Side-chain changes in a minibinder against a Rhodospirillales phasin

The site on this phasin family protein from Rhodospirillales posed a mixed chemical problem. Its helices interspersed leucine, isoleucine and valine with amides, hydroxyls and charges, so a binder had to cover nonpolar surface while leaving polar groups a partner or access to water.

Target sequence: MAKAATKTGNPFLDGDFTAFMDVSKFTEQFEVPDFSKMTEKFAVPGVDASAIMESQKRNMEAIVQANRLSFEGTQALMHRQGEIVRQAVEEASRAVQSLSSAGTPDEVMSKQAELVKDSFERTLSNVRELAEMGAKSNQDAVEVLNKRVSESLEELKSQIKATAKK

Starting 75-residue minibinder: LSEQERQFLRLVRRLIEGAEELQEEEEEEVENDEGGSEEEKEHIIKIIRALVKIHVPGLIPALLAQFLYNSFLFN

In silico complex, binder last:
Amino acid sequence: MAKAATKTGNPFLDGDFTAFMDVSKFTEQFEVPDFSKMTEKFAVPGVDASAIMESQKRNMEAIVQANRLSFEGTQALMHRQGEIVRQAVEEASRAVQSLSSAGTPDEVMSKQAELVKDSFERTLSNVRELAEMGAKSNQDAVEVLNKRVSESLEELKSQIKATAKK
Amino acid sequence: LSEQERQFLRLVRRLIEGAEELQEEEEEEVENDEGGSEEEKEHIIKIIRALVKIHVPGLIPALLAQFLYNSFLFN
């Protein structure tokens, strides 16, 4: 199952990423920041530069918050993964000890089958838990950005309306 | 595409389409205004376009940075 072709799961190789975006507009925004260019970008005649700067400040704050949530989620995942690995080592140690004390060939085979079953079930549960933690962390960060998109559009509308009022 | 990648692309789409819709609506209101001179209408339309050009790119790098960060961590 994990050996599925990566080509279908990787949007960069499939080109799907560029199909959703105008690459030329996207690259225009990666210009190296220049103090005079920052002033030009926000100097729109007849528009309150303070409102534009506040909107950009809120953009930066949303980035910081989304990154903080992603970082905290990564820390939680790493901590939980470490606990899982430690538990797996302890279980492997107990499994070796249990097999060493088993008597007959039938008892060894039965014990071995039980250990394999328990290990498989625990692995599935652990994979599910880590996946759920990762999904939750991603959703929290995406929600911060989703809220900022809505706020940015409302600010754009307000700034346009203020200009049109004379 | 993973679910995370789809969520990111939906955010980008929302921003771009929302800004384009708003630009079209506001430009139409300016064009239909009976009280404005042609020169005044042209000036306001230029301001609308400038504001859109400031707002949309102001957030795109953040969305891409978050997308790449998540792809790196969960890849």

Two binder helices lay against the site. All structures and binding outcomes here were computational predictions, and none came from an assay. Each round made changes to the best binder so far, the incumbent, and was judged against it; only improvements were carried forward.

1. For the variant combining E5F, V12W, L51W and L59N, predicted binding strength shrank sharply. Binder Leu51 had packed against target Val47, Ile52, Gln159 and Ile160, and binder Leu59 against target Asn59, Arg148 and Val149; the other two positions had lacked steady contacts. No reliable complex emerged. Disrupted leucine packing was a plausible cause, but no change was isolated.

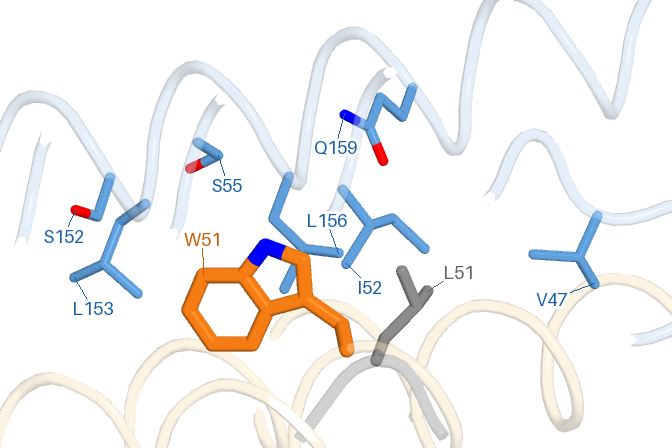
L51W, with the old side chain gray, the new one orange, and target residues including Val47, Ile52 and Gln159 blue. These views use one predicted model apiece and draw its polar contacts as dashes; the text goes by what most predictions agree on, which may be fewer bonds.

2. The computed effect of E5D, I47D, L51A and Q66N on binding was neutral. Binder Asp47 and Ala51 only grazed the target where their predecessors had packed, and Asp5 stayed unengaged. Binder position 66 switched its hydrogen bond from target Ser70 to Asn67. The binder shifted, and new contacts may have offset the losses.

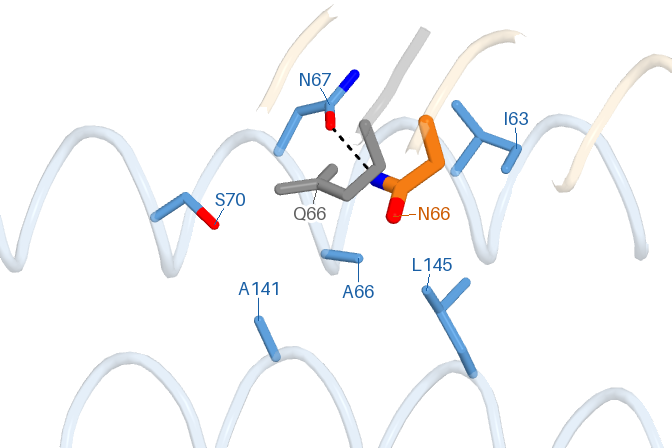
Q66N beside target Ile63, Asn67, Ser70 and Leu145.

3. With Q7N and I47R installed, the design was predicted to be a superior binder and became the incumbent. Binder Ile47 had touched only target Thr163; the longer arginine hydrogen-bonded to that residue's backbone and side chain and reached target Val44, Gly46 and Val47. Q7N kept contact with target Val142 but lost a hydrogen bond to Asn138. Arginine seemed the likelier contributor, although it was not tested alone and the pose shifted.

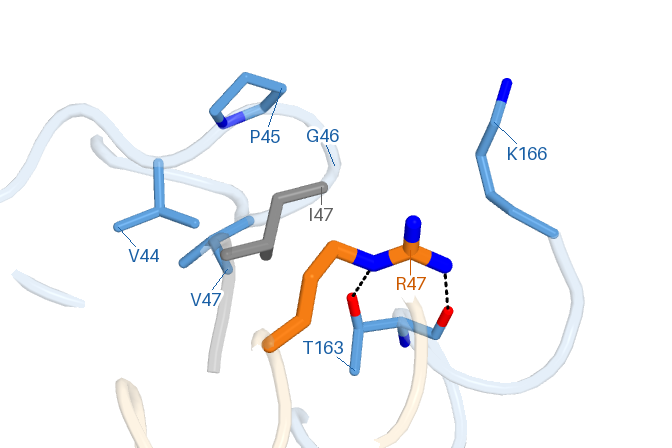
I47R beside target Val44, Gly46, Val47 and Thr163.

4. Predicted affinity with L51I and L63F showed no real departure from the incumbent. Binder Phe63 added target Val149 to the existing Leu145 contact, whereas binder Ile51 fell short of target Ile52. A backbone hydrogen bond from binder Gly58 to target Asn59 also disappeared, suggesting a roughly even trade.

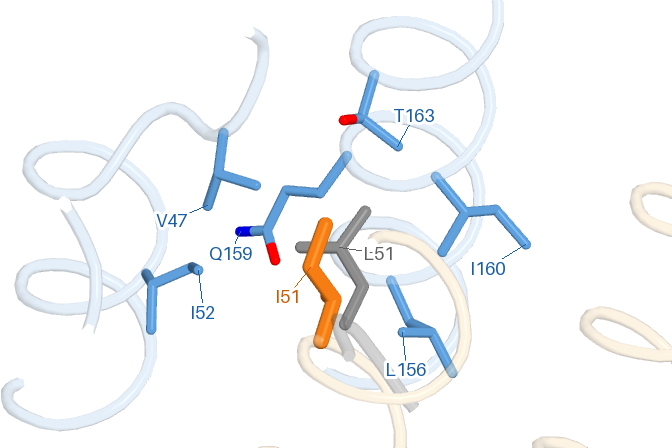
L51I among target Val47, Ile52, Gln159 and Ile160.

5. For the L59H variant, modelled binding strength fell steeply, and no dependable pose was found. Binder Leu59 had nestled among target Asn59, Arg148 and Val149. A rigid, polar imidazole probably fitted poorly there and shed water at greater cost, a reading consistent with the polar replacement in round 1.

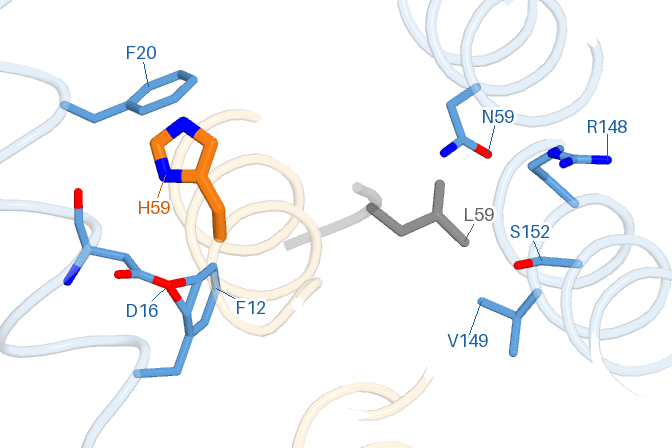
Overlay of L59H near target Asn59, Arg148 and Val149.

6. The predicted effect of L51F on binding was strongly negative. Binder Leu51 had fitted between target Val47, Ile52, Gln159, Ile160 and Thr163, but the variant could not be placed with confidence. Because phenylalanine is also nonpolar, bulk or shape was the likely problem, as it may have been for tryptophan.

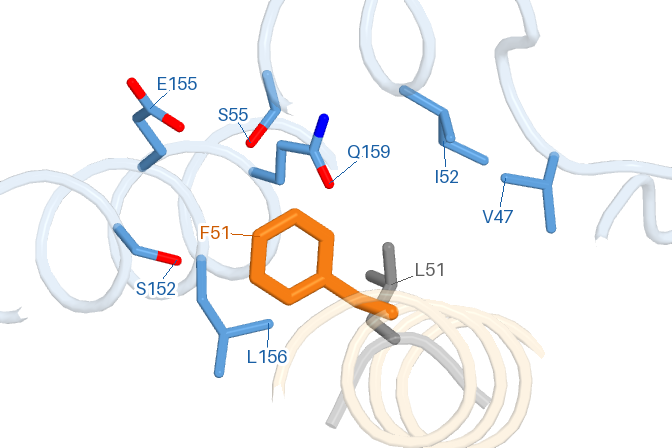
L51F among target Val47, Ile52, Leu156 and Gln159.

7. With L9E and L22V installed, the design was modelled as an equivalent binder. Binder position 9 made no lasting contact in either form. The shorter binder Val22 lost target Leu153 but retained Leu156 and Lys157, apparently preserving enough nonpolar packing.

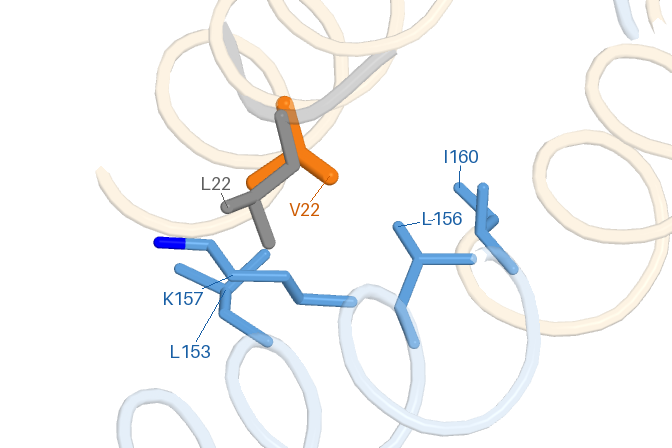
Overlay of L22V near target Leu153, Leu156 and Lys157.

8. Predicted affinity with Q66H improved over the incumbent, and the change was kept. Binder Gln66 had hydrogen-bonded to target Ser70 and touched Leu145. Histidine bonded to target Asn67 instead and lay against Ile63, Ala66 and Leu145. Asparagine had reached the same partner without net gain in round 2, so the ring's broader packing may have mattered.

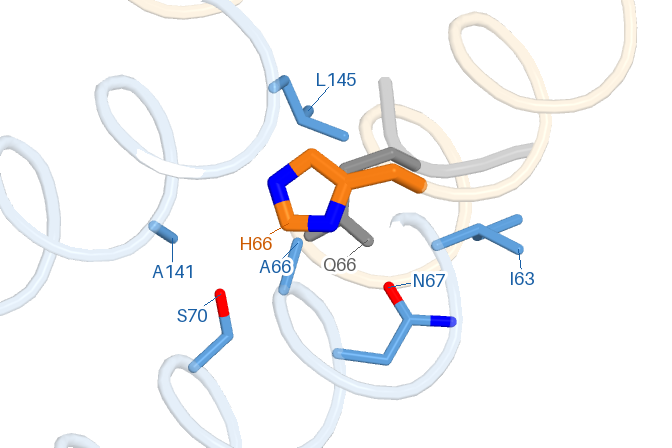
Overlay of Q66H near target Ile63, Ala66, Asn67 and Leu145.

9. For the E5M variant, computed binding strength persisted. Neither glutamate nor methionine engaged the target steadily, so exchanging a charge for a nonpolar chain presumably left the interface unaffected.

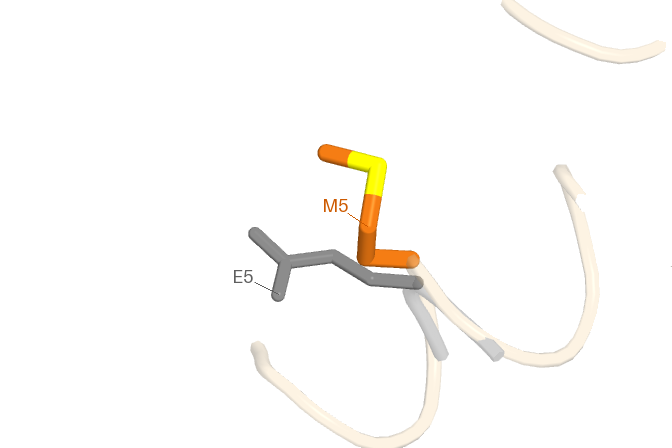
Overlay of E5M, with no target residue close enough to draw.

10. The modelled effect of L15H and K53L on binding was negative. Binder Leu15 had packed against target Leu153, whereas histidine merely brushed Val149, Ser152 and Leu153. The pose shifted, and binder Leu53 gained a contact with target Phe12. That gain perhaps failed to repay the loosened packing at binder position 15, though the changes were not separated.

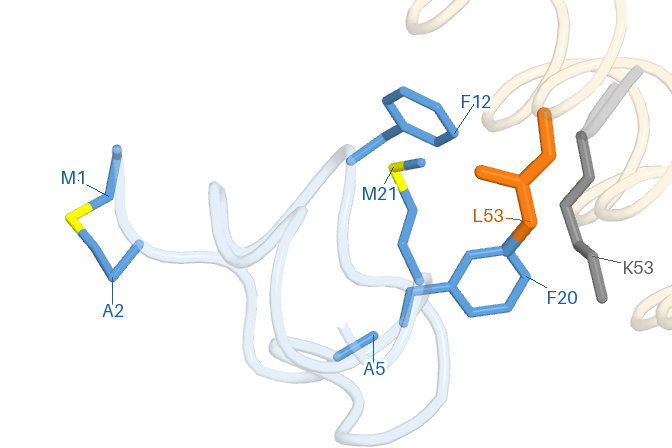
K53L near target Phe12, Phe20 and Met21.

11. With S71N installed, the design was expected to bind about equally well. Neither small polar side chain held a target contact, and minor rearrangements elsewhere had no evident net effect.

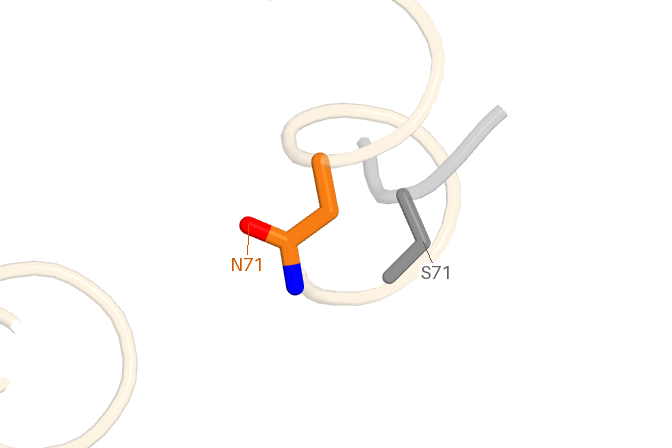
S71N, with no target residue near enough to show.

12. Computed affinity with L51I and H55Q stayed level with the incumbent. Binder His55 had hydrogen-bonded to target Gln159; glutamine, whose amide both donates and accepts, added target Ser55 and Gln56. Binder Ile51, however, lost target Ile52 and Ile160. The extra hydrogen bonds brought no net gain in this pairing.

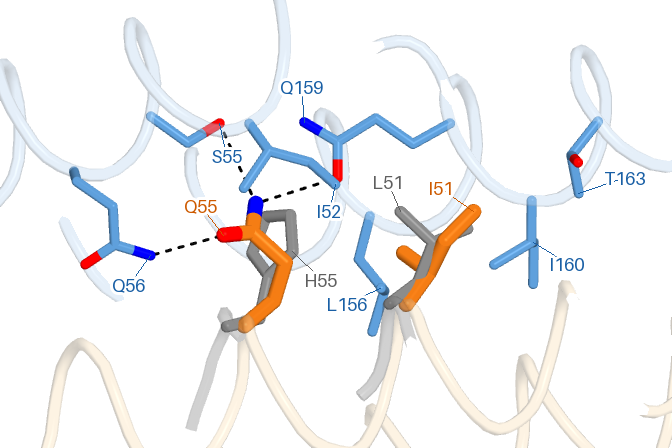
L51I and H55Q among target Ile52, Ser55, Gln56 and Gln159.

13. For the variant combining L51Q, H55Q, P57A and N70D, predicted binding strength grew, and all four changes were carried forward. Binder Gln51 gave up most of leucine's packing but hydrogen-bonded to target Thr163. Binder Gln55 bonded to target Ser55, Ser152 and Glu155 in place of Gln159. P57A removed a contact with target Phe30, and N70D preserved a bond to target Ser70. The paired glutamines may have suited this polar patch, but no change could be credited alone.

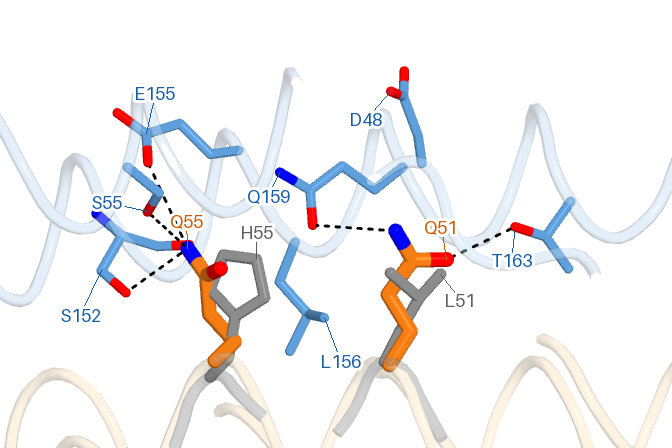
Overlay of L51Q and H55Q near target Ser55, Ser152, Glu155 and Thr163.

14. The expected effect of E26I on binding was neutral. Isoleucine kept glutamate's packing against target Ile160 and Lys161, while the salt bridges from binder Glu26 and Glu29 to that lysine both vanished. Either those bridges contributed little or new packing around target Thr163 and Ala164 compensated.

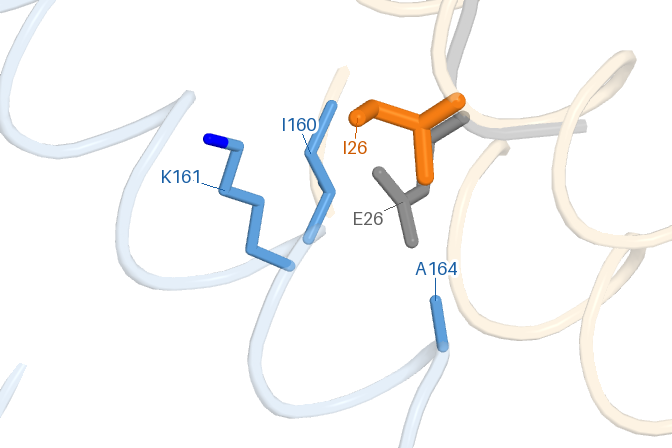
E26I beside target Ile160, Lys161 and Ala164.

15. With E26D, E29R, H66Q and L73A installed, the design was predicted to be a far inferior binder. Both salt bridges to target Lys161 were lost, and binder Arg29 placed a like charge beside it. H66Q undid the change from round 8, forfeiting target Ile63 and Asn67. Binder Leu73 had covered target Ser70, Phe71 and Thr74, but alanine scarcely reached Thr74. The pose shifted; repulsion and lost packing may both have contributed.

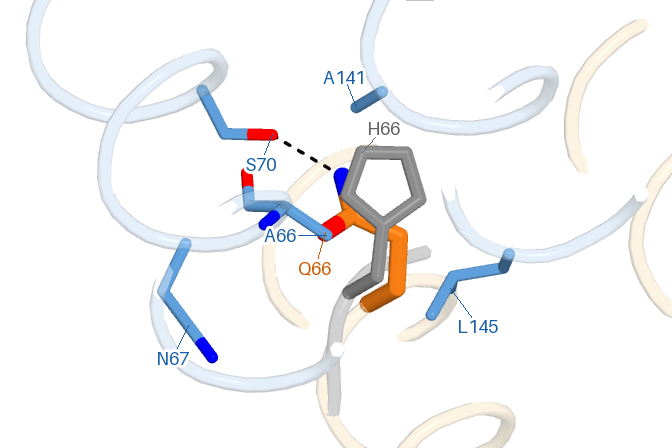
Overlay of H66Q near target Ala66, Asn67, Ser70 and Leu145.

16. Predicted affinity with L11F, L22D, Q51N and L73A declined greatly from the incumbent, leaving no credible complex to inspect. Binder Leu11 had rested on target Leu145 and Asn146, and binder Leu22 on target Leu153, Leu156 and Lys157. Crowding at the former, buried charge at the latter, or shorter reach at binder positions 51 and 73 could each have been responsible.

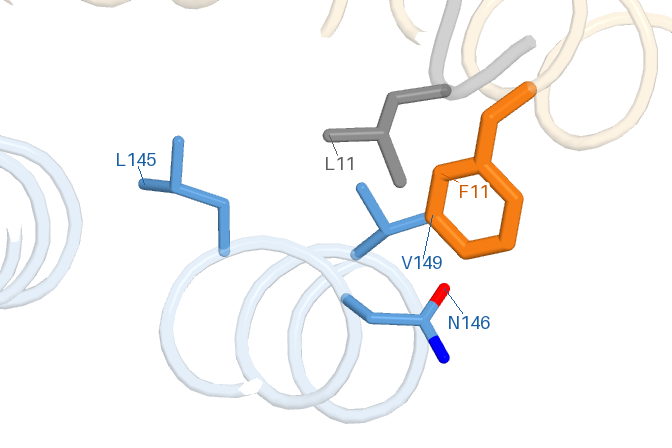
Overlay of L11F near target Leu145, Asn146 and Val149.

17. For the variant combining R14L, Q51I, Y69F and F72S, modelled binding strength held steady. R14L removed hydrogen bonds to target Asn146 and Ser150. Q51I traded a bond to target Thr163 for wider packing that included Val47 and Ile160, possibly compensating. Binder Phe69 still touched target Asn67, and F72S cost only a glancing contact with target Phe12.

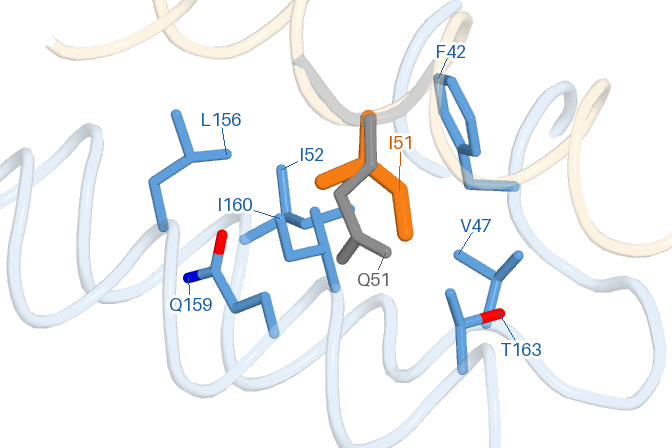
Overlay of Q51I near target Val47, Gln159, Ile160 and Thr163.

The best design was that of round 13, carrying Q7N, I47R, L51Q, H55Q, P57A, Q66H and N70D. It was predicted to bind far better than the starting design, with a confidently modelled interface.

Final sequence: LSEQERNFLRLVRRLIEGAEELQEEEEEEVENDEGGSEEEKEHIIKRIRAQVKIQVAGLIPALLAHFLYDSFLFN

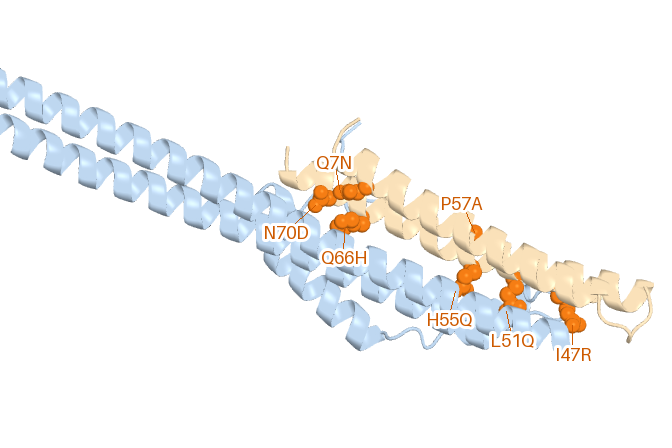
The final complex, with the target pale blue, the binder pale orange and side chains differing from the start as orange spheres.

The predictions favored a nonpolar core of binder leucines at 11, 15, 22, 59 and 63 along target Leu145, Val149, Leu153 and Leu156, although valine at binder position 22 and phenylalanine at 63 were tolerated. Around it they favored side chains that both packed and hydrogen-bonded: binder His66 at target Ile63 and Asn67, and, on evidence from combined changes, binder Arg47 and Gln51 at target Thr163 and binder Gln55 at target Ser55, Ser152 and Glu155. They most clearly disfavored aromatic bulk at binder position 51 and polar replacements at 59. Less certainly, they argued against polar residues at binder positions 15 and 22, an aromatic ring at 11, truncation at 73 and positive charge facing target Lys161.